The target is a putative pterin-4-alpha-carbinolamine dehydratase.

Target sequence: MTLSNQKCVPCEGGTLPMMLKEAQKYLADLPGWEYKSDRIAKNYKFKNFVETMEFVNKVAALAEEQGHHPNISIVYNKVTLELSTHAIGGLSINDFIMATKIEEIK

Starting nanobody, numbered sequentially along its chain: QLQLVESGGGLVQAGGSMRLSCAASGTISDRIVGWHRQAPGKQRELVAKINKYETGYDDSVKGRFTISRDNTKNTVYLQMNSLKVEDTAVYYCAAPTPEPFGPLYWGQGTQVTVSS

Structure prediction before any mutation:
């Protein structure tokens, strides 16, 4: 199943967060993304600050388009992205849709 | 604002039972609440969850753990039966903040140690 073709849809009505088994199915196609019970995260490293900010700005544009935003931490040429779904206190399919789309950025 | 305090952990022999409590300083009747655990050297994992309508469990605890809620006491419980050594962990309760994009409310954690 290709998550990159799906759009993020708001979670409604007290949807329960995703358990480890389901999250692991999606993580199998997302090398470098780590499960942290209520979120997933990945670290990135770039050649310099300009390239770092180019990547971050592409992530920002994607997040605005999808309405689903990662936490972004930047230290010079290193970026940590964290995805979670605050409304449900954990992971939803949207977190994995976003992670998949982010991995397609070049 | 909302504070979550876990209690009820301790030392128990394998095969035994224990009940954890997550007391909230405010109303949690409509909130999703989860019990998470972190064993030494392992990633933290969600093991049980509850909302207004339903519950859910990780496969490793199904049939042994039961999550429940007492809305009159603003408390969520985790009844743990048939405990195994691999259930040894720090157990945390967590609930979402009302603020969009805010962090979860987390308790301080309570240690559960299952001895053989």
């Amino acid at each position: 199943m290709t998550l990159s073709n799906q759009k993020c849809v708001p979670c409604e009505g007290g949807t329960l967060p995703m358990m480890l088994k389901e999250a692991q199915k999606y993580l199998a196609d997302l090398p470098g993304w780590e499960y942290k019970s209520d979120r997933i995260a990945k670290n990135y490293k770039f050649k310099n600050f300009v390239e770092t900010m180019e990547f971050v700005n592409k992530v920002a544009a994607l997040a605005e388009e999808q309405g689903h935003h990662p936490n972004i931490s930047i230290v010079y040429n290193k970026v940590t992205l964290e995805l979670s779904t605050h409304a449900i206190g954990g992971l939803s399919i949207n977190d994995f849709i976003m992670a998949t789309k982010i991995e397609e950025i070049k | 604002q909302l504070q979550l305090v876990e209690s009820g952990g301790g030392l128990v022999q394998a095969g035994g039972s224990m009940r954890l409590s997550c007391a909230a300083s405010g109303t949690i009747s409509d909130r999703i609440v989860g019990w998470h655990r972190q064993a030494p050297g392992k990633q933290r994992e969600l093991v049980a969850k509850i909302n207004k309508y339903e519950t859910g469990y990780d496969d490793s605890v199904k049939g042994r753990f039961t999550i429940s809620r007492d809305n009159t006491k603003n408390t969520v419980y985790l009844q743990m039966n048939s405990l195994k050594v691999e259930d040894t962990a720090v157990y945390y309760c967590a609930a979402p903040t009302p603020e969009p994009f805010g962090p979860l409310y987390w308790g301080q954690g309570t240690q559960v140690t299952v001895s053989s």

Every structure and outcome here comes from comparing computed models of the complex, not from measurement.

## Design 1

The binder's glycine 56, in CDR2, is mutated to tryptophan. The glycine only grazes the target's Leu16 and Met19. The mutation is predicted to destabilize the complex, so the starting sequence remains the working design. The variant has no reliable modelled placement, perhaps because a large indole ring does not fit where there was no side chain.

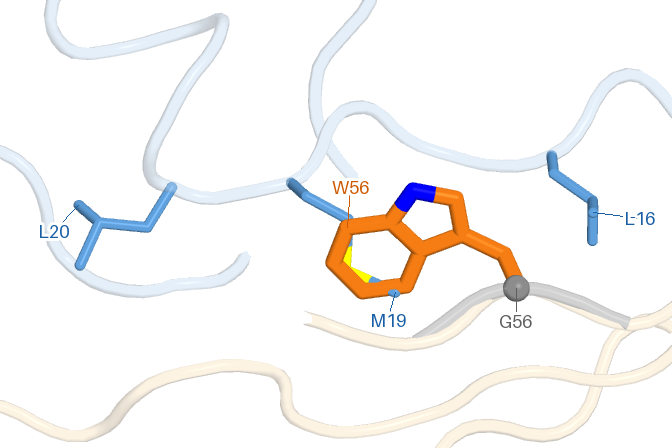
Glycine 56 to tryptophan, overlaid on the earlier pose, with the old residue gray, the new one orange and target Leu16, Met19 and Leu20 blue. Throughout, dashed lines are the polar contacts of just the one model drawn; only those that persist from model to model count as bonds in the text.

## Design 2

Lysine 49 goes to arginine in CDR2, with glycine 102 to arginine and leucine 104 to phenylalanine in CDR3. Lys49 lies against target Leu16, Pro17 and Met19 and hydrogen-bonds to the Pro17 backbone. Gly102 bonds through its backbone to target His86, and Leu104 rests on target Asp38 and Gly89.

The resulting binder is predicted to grip the target far more firmly and becomes the working design. Both arginines keep their predecessors' contacts, while Phe104 adds target His86. The broader aromatic ring may fill this site better, though the three effects cannot be separated.

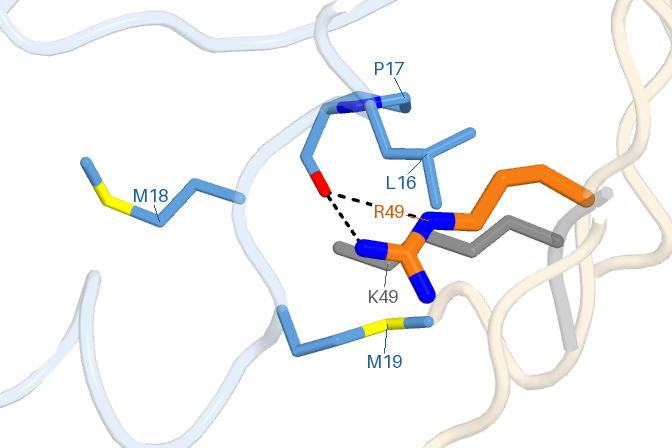
Lysine 49 to arginine, beside target Leu16, Pro17, Met18 and Met19.

## Design 3

Isoleucine 32 changes to leucine in CDR1, and glutamate 99 to aspartate in CDR3. Ile32 sits against target Ile88 and Gly89, while Glu99 skims target His86. The predicted effect is much weaker binding, and neither mutation is kept. Both are chemically conservative, and with no trustworthy pose, contacts cannot explain the loss.

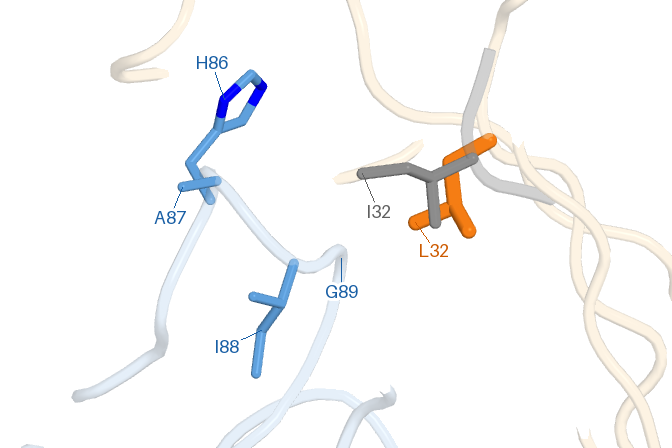
Isoleucine 32 to leucine, near target His86, Ala87, Ile88 and Gly89.

## Design 4

This design combines isoleucine 32 to methionine, arginine 102 to lysine and phenylalanine 104 to tyrosine. On the target, Ile32 meets Ile88 and Gly89, the Arg102 backbone bonds to His86, and Phe104 covers Asp38, His86 and Gly89.

In the prediction, the variant looks like a worse binder than the working design and is dropped. Met32 trades target Ile88 for Pro17, and Lys102 has no stable partner. Tyr104 hydrogen-bonds to the backbone of target Gly89 and Gly90 but leaves His86. The new bonds may not repay the lost contacts.

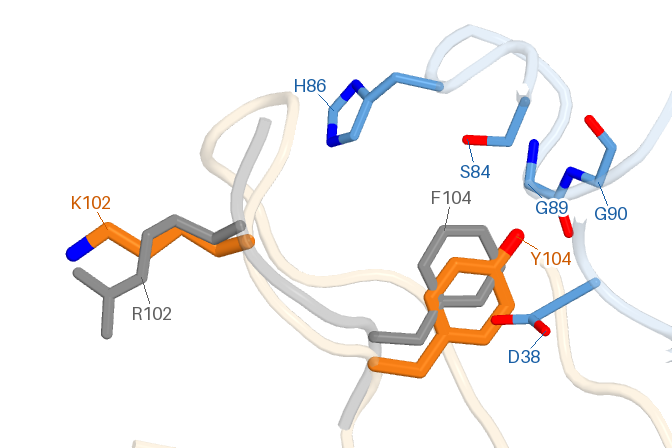
Phenylalanine 104 to tyrosine and arginine 102 to lysine, with target Asp38, His86, Gly89 and Gly90.

## Design 5

Isoleucine 32 goes to valine, and proline 96, in CDR3, to asparagine. Ile32 contacts target Ile88 and Gly89, and Pro96 contacts target His86 and Gly89. Taken together, the mutations appear binding-neutral in the model, and the working design stays. Val32 keeps both contacts and adds target Pro17, while Asn96 stays on target Gly89 and hydrogen-bonds to the His86 backbone. Each seems an adequate substitute.

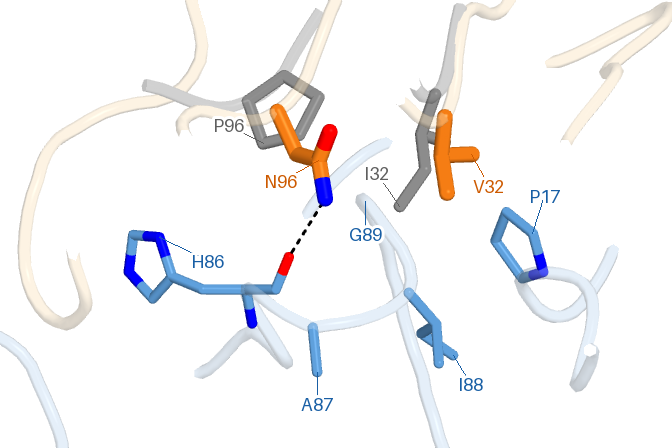
Isoleucine 32 to valine and proline 96 to asparagine, with target Pro17, His86, Ile88 and Gly89.

## Design 6

Tyrosine 57, in CDR2, changes to histidine, and glutamate 99 to arginine. The old residues only brush target Met19 and His86, respectively. The computed outcome is a less stable complex, so the pair is discarded. Both new residues remain marginal, but binder Phe101 loses its backbone hydrogen bond to target Asn71, suggesting an indirect effect on CDR3.

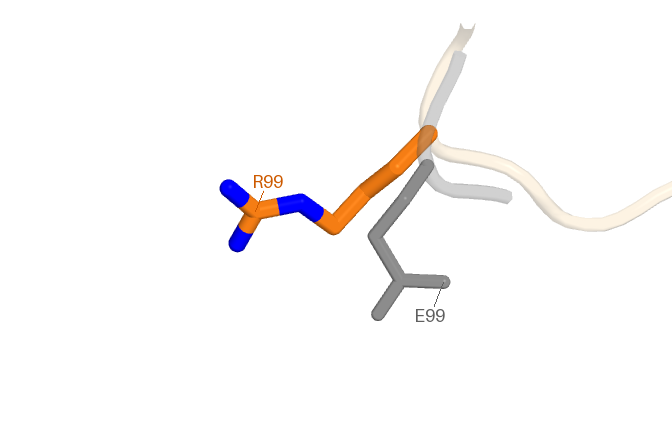
Glutamate 99 to arginine, with no target residue near enough to draw.

## Design 7

Within CDR2, arginine 49 returns to lysine, tyrosine 53 goes to aspartate and glutamate 54 to glycine. Arg49 spans target Leu16, Pro17 and Met19, Tyr53 lies on target Gly14, and Glu54 on target Leu16.

This binder is expected to hold the target far less firmly and is not kept. Lys49 retains target Pro17 but moves its hydrogen bond to the Gly89 backbone. Asp53 still meets target Gly14, while Gly54 hardly reaches Leu16. Thinner coverage of this target loop is a plausible cause.

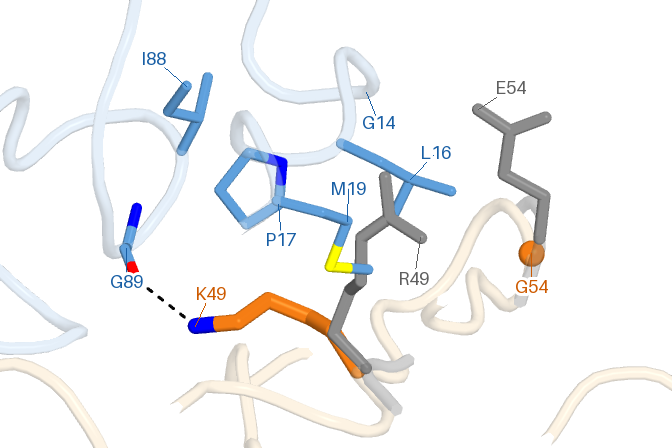
Arginine 49 to lysine and glutamate 54 to glycine, with target Gly14, Leu16, Pro17, Met19 and Gly89.

## Design 8

Glutamate 54 is mutated to histidine, arginine 102 to threonine and phenylalanine 104 to threonine. Glu54 touches target Leu16, the Arg102 backbone bonds to target His86, and Phe104 lies across target Asp38, His86 and Gly89.

Predicted binding gets weaker, and the working design stands. His54 keeps its contact, but Thr102 has no lasting one and Thr104 only skims target Asp38 and Arg39. A small polar side chain probably cannot replace the ring's packing, although that mutation is not isolated.

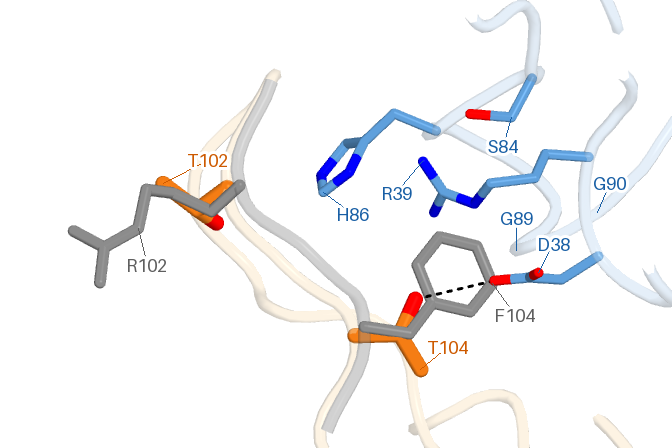
Phenylalanine 104 and arginine 102 each to threonine, with target Asp38, Arg39, His86 and Gly89.

## Design 9

Arginine 49 goes to methionine, and threonine 97, in CDR3, to proline. Arg49 contacts target Leu16, Pro17 and Met19 and bonds to the Pro17 backbone, while Thr97 hydrogen-bonds to target His86.

The modelled variant looks like a better binder and becomes the working design. Met49 keeps only the packing against target Pro17, and the Pro97 backbone bonds to target His86. That histidine gains binder Pro100 as a neighbor while its contacts with binder Pro96, Arg102 and Phe104 fade. Proline may stiffen the loop, and methionine may be easier to bury than a charge, but neither is tested alone.

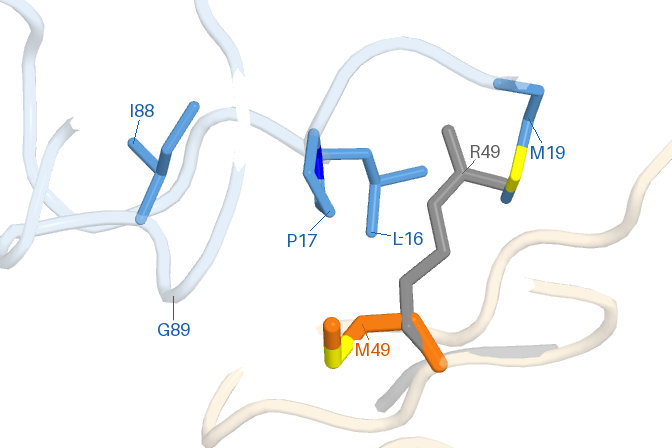
Arginine 49 to methionine, among target Leu16, Pro17, Met19, Ile88 and Gly89.

## Design 10

Tyrosine 53, which rests on target Gly14, changes to aspartate. On its own, this mutation is predicted to disfavor binding, so tyrosine stays. Asp53 finds no consistent partner, and binder Asn51 loses its hydrogen bond to the Gly14 backbone. A flat ring suits the exposed backbone of a glycine and may steady the neighboring bond.

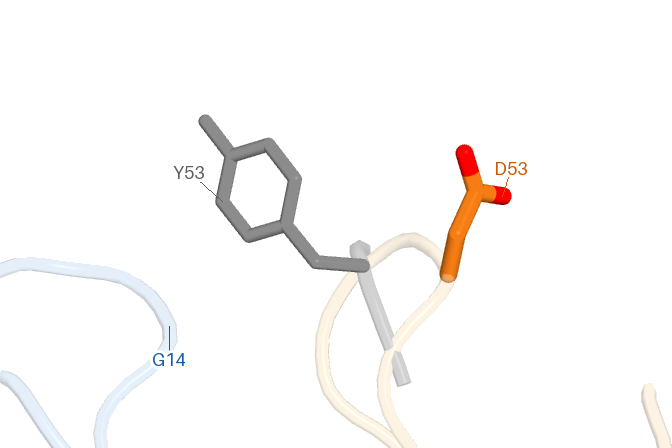
Tyrosine 53 to aspartate, beside target Gly14.

## Design 11

Aspartate 58, in CDR2, goes to asparagine, and phenylalanine 104 to tyrosine. Asp58 touches target Met19, and Phe104 touches target Asp38 and Gly89. The pair greatly destabilizes the modelled complex and is dropped. No dependable pose emerges. Tyr104 also appears in design 4, so its hydroxyl may be unwelcome, but both cases include other mutations.

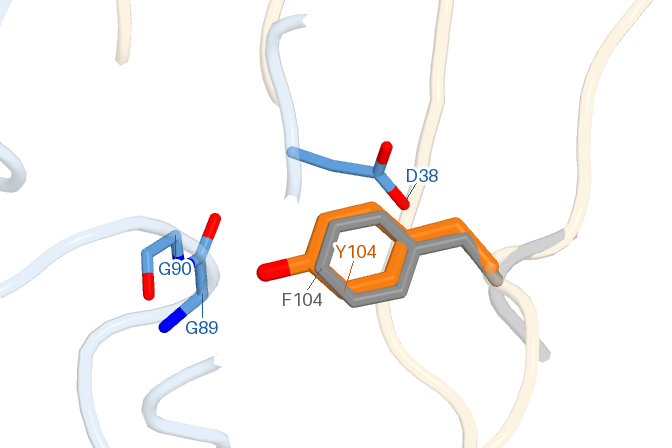
Phenylalanine 104 to tyrosine, overlaid on the earlier pose, with target Asp38, Gly89 and Gly90.

## Design 12

Aspartate 58, lying against target Met19, is mutated to proline. This yields a binder predicted to grip less firmly, so aspartate is retained. Pro58 still meets Met19, but backbone hydrogen bonds vanish from binder Leu46 to target Tyr35 and from binder Phe101 to target Asn71. Proline's constrained backbone may shift how the nanobody sits.

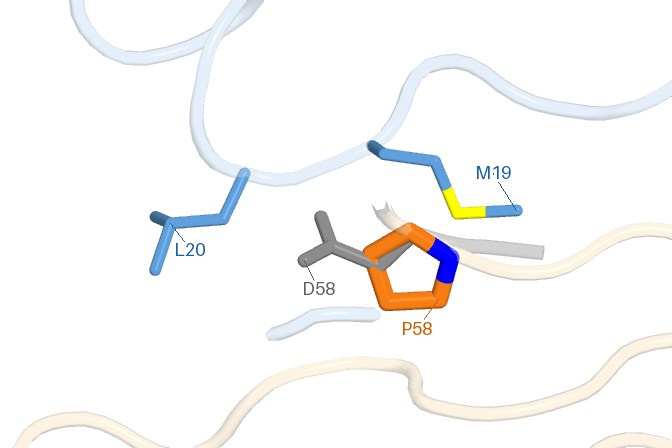
Aspartate 58 to proline, near target Met19 and Leu20.

## Design 13

Proline 96, now only lightly touching target His86 and Gly89, changes to serine. Binding is predicted to get far weaker, and proline stays. The variant cannot be placed with confidence, and such light contacts do not explain why. Since asparagine is tolerated here in design 5, on an earlier background, serine's smaller size may matter more than the loss of the ring.

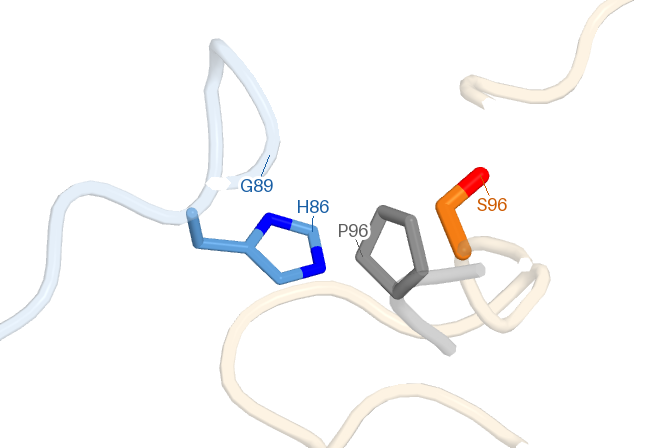
Proline 96 to serine, overlaid on the earlier pose, with target His86 and Gly89.

## Design 14

In CDR2, asparagine 51 goes to aspartate, threonine 55 to glutamate and aspartate 58 to tyrosine. Asn51 bonds to the backbone of target Gly14, Thr55 grazes target Leu16, and Asp58 meets target Met19.

As modelled, this looks like a much worse binder and is set aside. Its pose is uncertain. One possible cause is that aspartate, unlike asparagine, cannot donate a side-chain hydrogen bond to a backbone carbonyl.

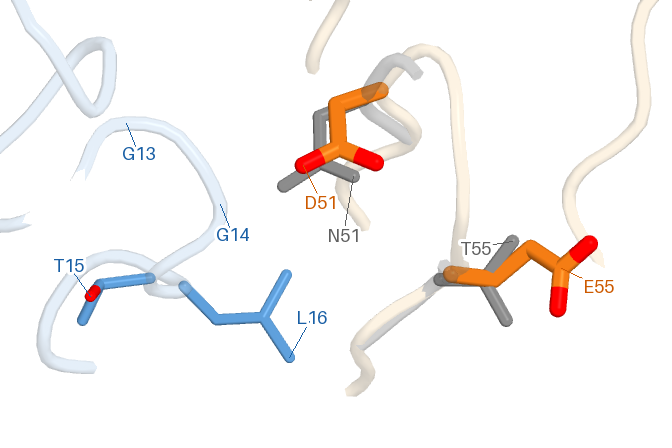
Asparagine 51 to aspartate and threonine 55 to glutamate, overlaid on the earlier pose, with target Gly13 through Leu16.

## Design 15

Tyrosine 57 changes to arginine, proline 98 to glycine and glutamate 99 to arginine. Tyr57 brushes target Met19. In CDR3, Pro98 skims target His86 and the Glu99 backbone bonds to it.

Together, the mutations are predicted to disfavor binding strongly, and none is kept. Both arginines stay peripheral, while Gly98 makes a backbone-to-backbone bond with target Ala87. Binder Pro97 and Phe101 lose their bonds to target His86 and Asn71, respectively, though other His86 contacts return. A more flexible loop may cost more to order.

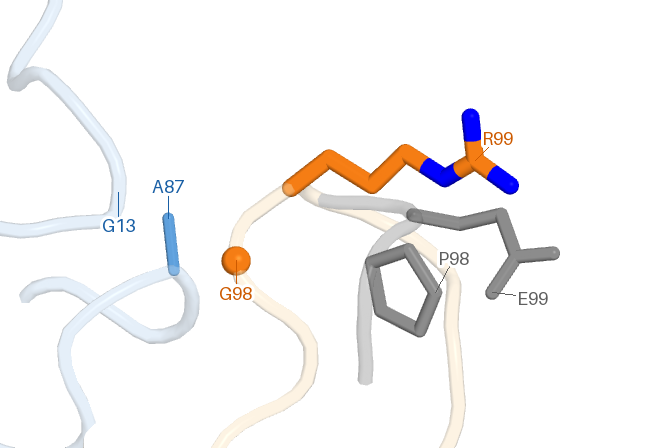
Proline 98 to glycine and glutamate 99 to arginine, with the old binder overlaid on the new pose, near target Gly13 and Ala87.

## Design 16

Tyrosine 57, at the fringe of target Met19, is mutated to isoleucine. This leaves the predicted stability of the complex about unchanged, and the working design stays. Ile57 is just as peripheral, which suggests that this side chain contributes little.

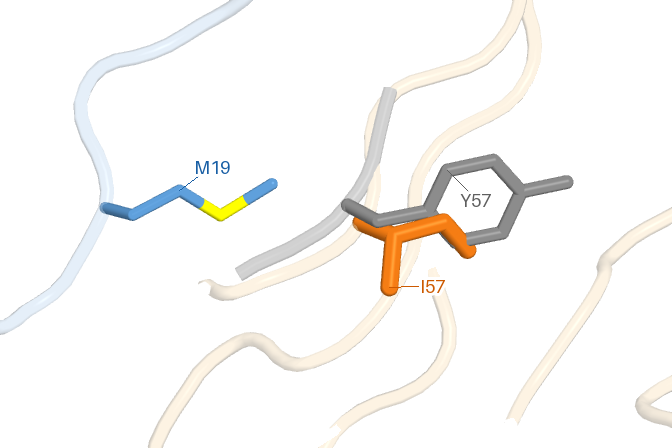
Tyrosine 57 to isoleucine, near target Met19.

## Design 17

Arginine 102, which now has no persistent target contact, returns to glycine. The binder is predicted to grip more firmly and becomes the working design. Gly102 restores the backbone hydrogen bond to target His86, and binder Pro96 and Pro97 settle against that histidine, although Pro97 gives up its own bond. Glycine may let this proline-rich loop fit more closely. The gain in design 2 may therefore owe little to Arg102.

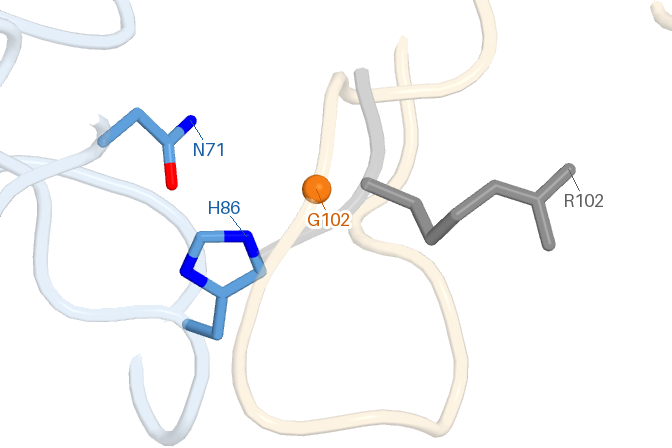
Arginine 102 to glycine, with target Asn71 and His86.

## Design 18

Isoleucine 32, against target Ile88 and Gly89, goes to valine. Predicted binding gets neither stronger nor weaker, so isoleucine stays. Val32 keeps only the Ile88 contact. As in design 5, a smaller beta-branched side chain seems sufficient.

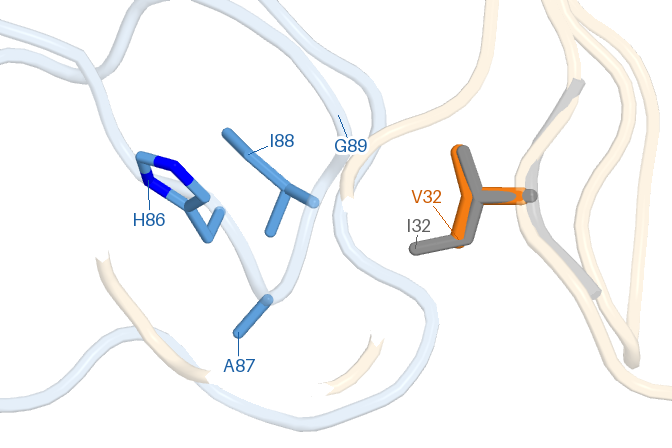
Isoleucine 32 to valine, near target His86, Ala87, Ile88 and Gly89.

## What the predictions favor

The best overall is design 17: QLQLVESGGGLVQAGGSMRLSCAASGTISDRIVGWHRQAPGKQRELVAMINKYETGYDDSVKGRFTISRDNTKNTVYLQMNSLKVEDTAVYYCAAPPPEPFGPFYWGQGTQVTVSS

It is predicted to bind far better than the starting nanobody and differs by lysine 49 to methionine, threonine 97 to proline and leucine 104 to phenylalanine.

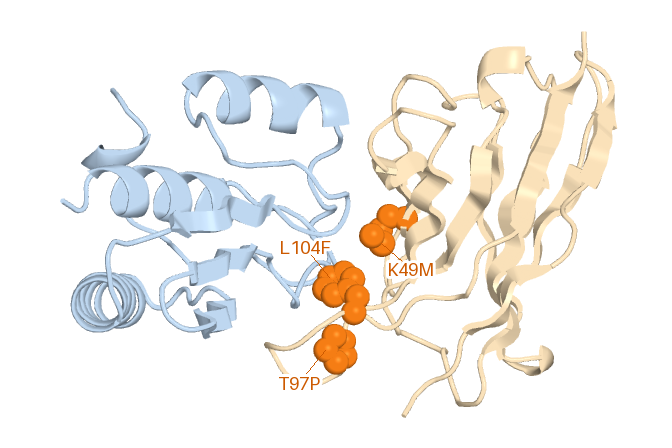
The final complex, with the target pale blue, the binder pale orange and side chains that differ from the start as orange spheres.

The predictions favor a binder that covers two target loops. At the loop from His86 to Gly89, they prefer phenylalanine at binder position 104, prolines at 96 and 97, glycine at 102, and isoleucine or valine at 32. At the loop from Gly14 to Met19, they prefer methionine at binder position 49, a hydrogen-bond donor at 51 and tyrosine's ring at 53. Support for Met49, Asn51, Pro97 and Phe104 comes only from combined mutations.

The framework also carries part of the modelled interface, though no mutation tests it. Binder His36 and Arg44 hydrogen-bond to target Ser37, Arg44 forms a salt bridge with target Asp38, and Trp106 lies against that aspartate. Binder Leu46 covers target Pro17 and Met19.

In the binder, single mutations argue against aspartate at 53, tryptophan at 56, proline at 58, serine at 96 and, in the final loop, arginine at 102. Combined mutations cast doubt on tyrosine or threonine at 104. Overall, the predictions favor close nonpolar packing and backbone hydrogen bonds at both target loops, with the framework contacts left intact.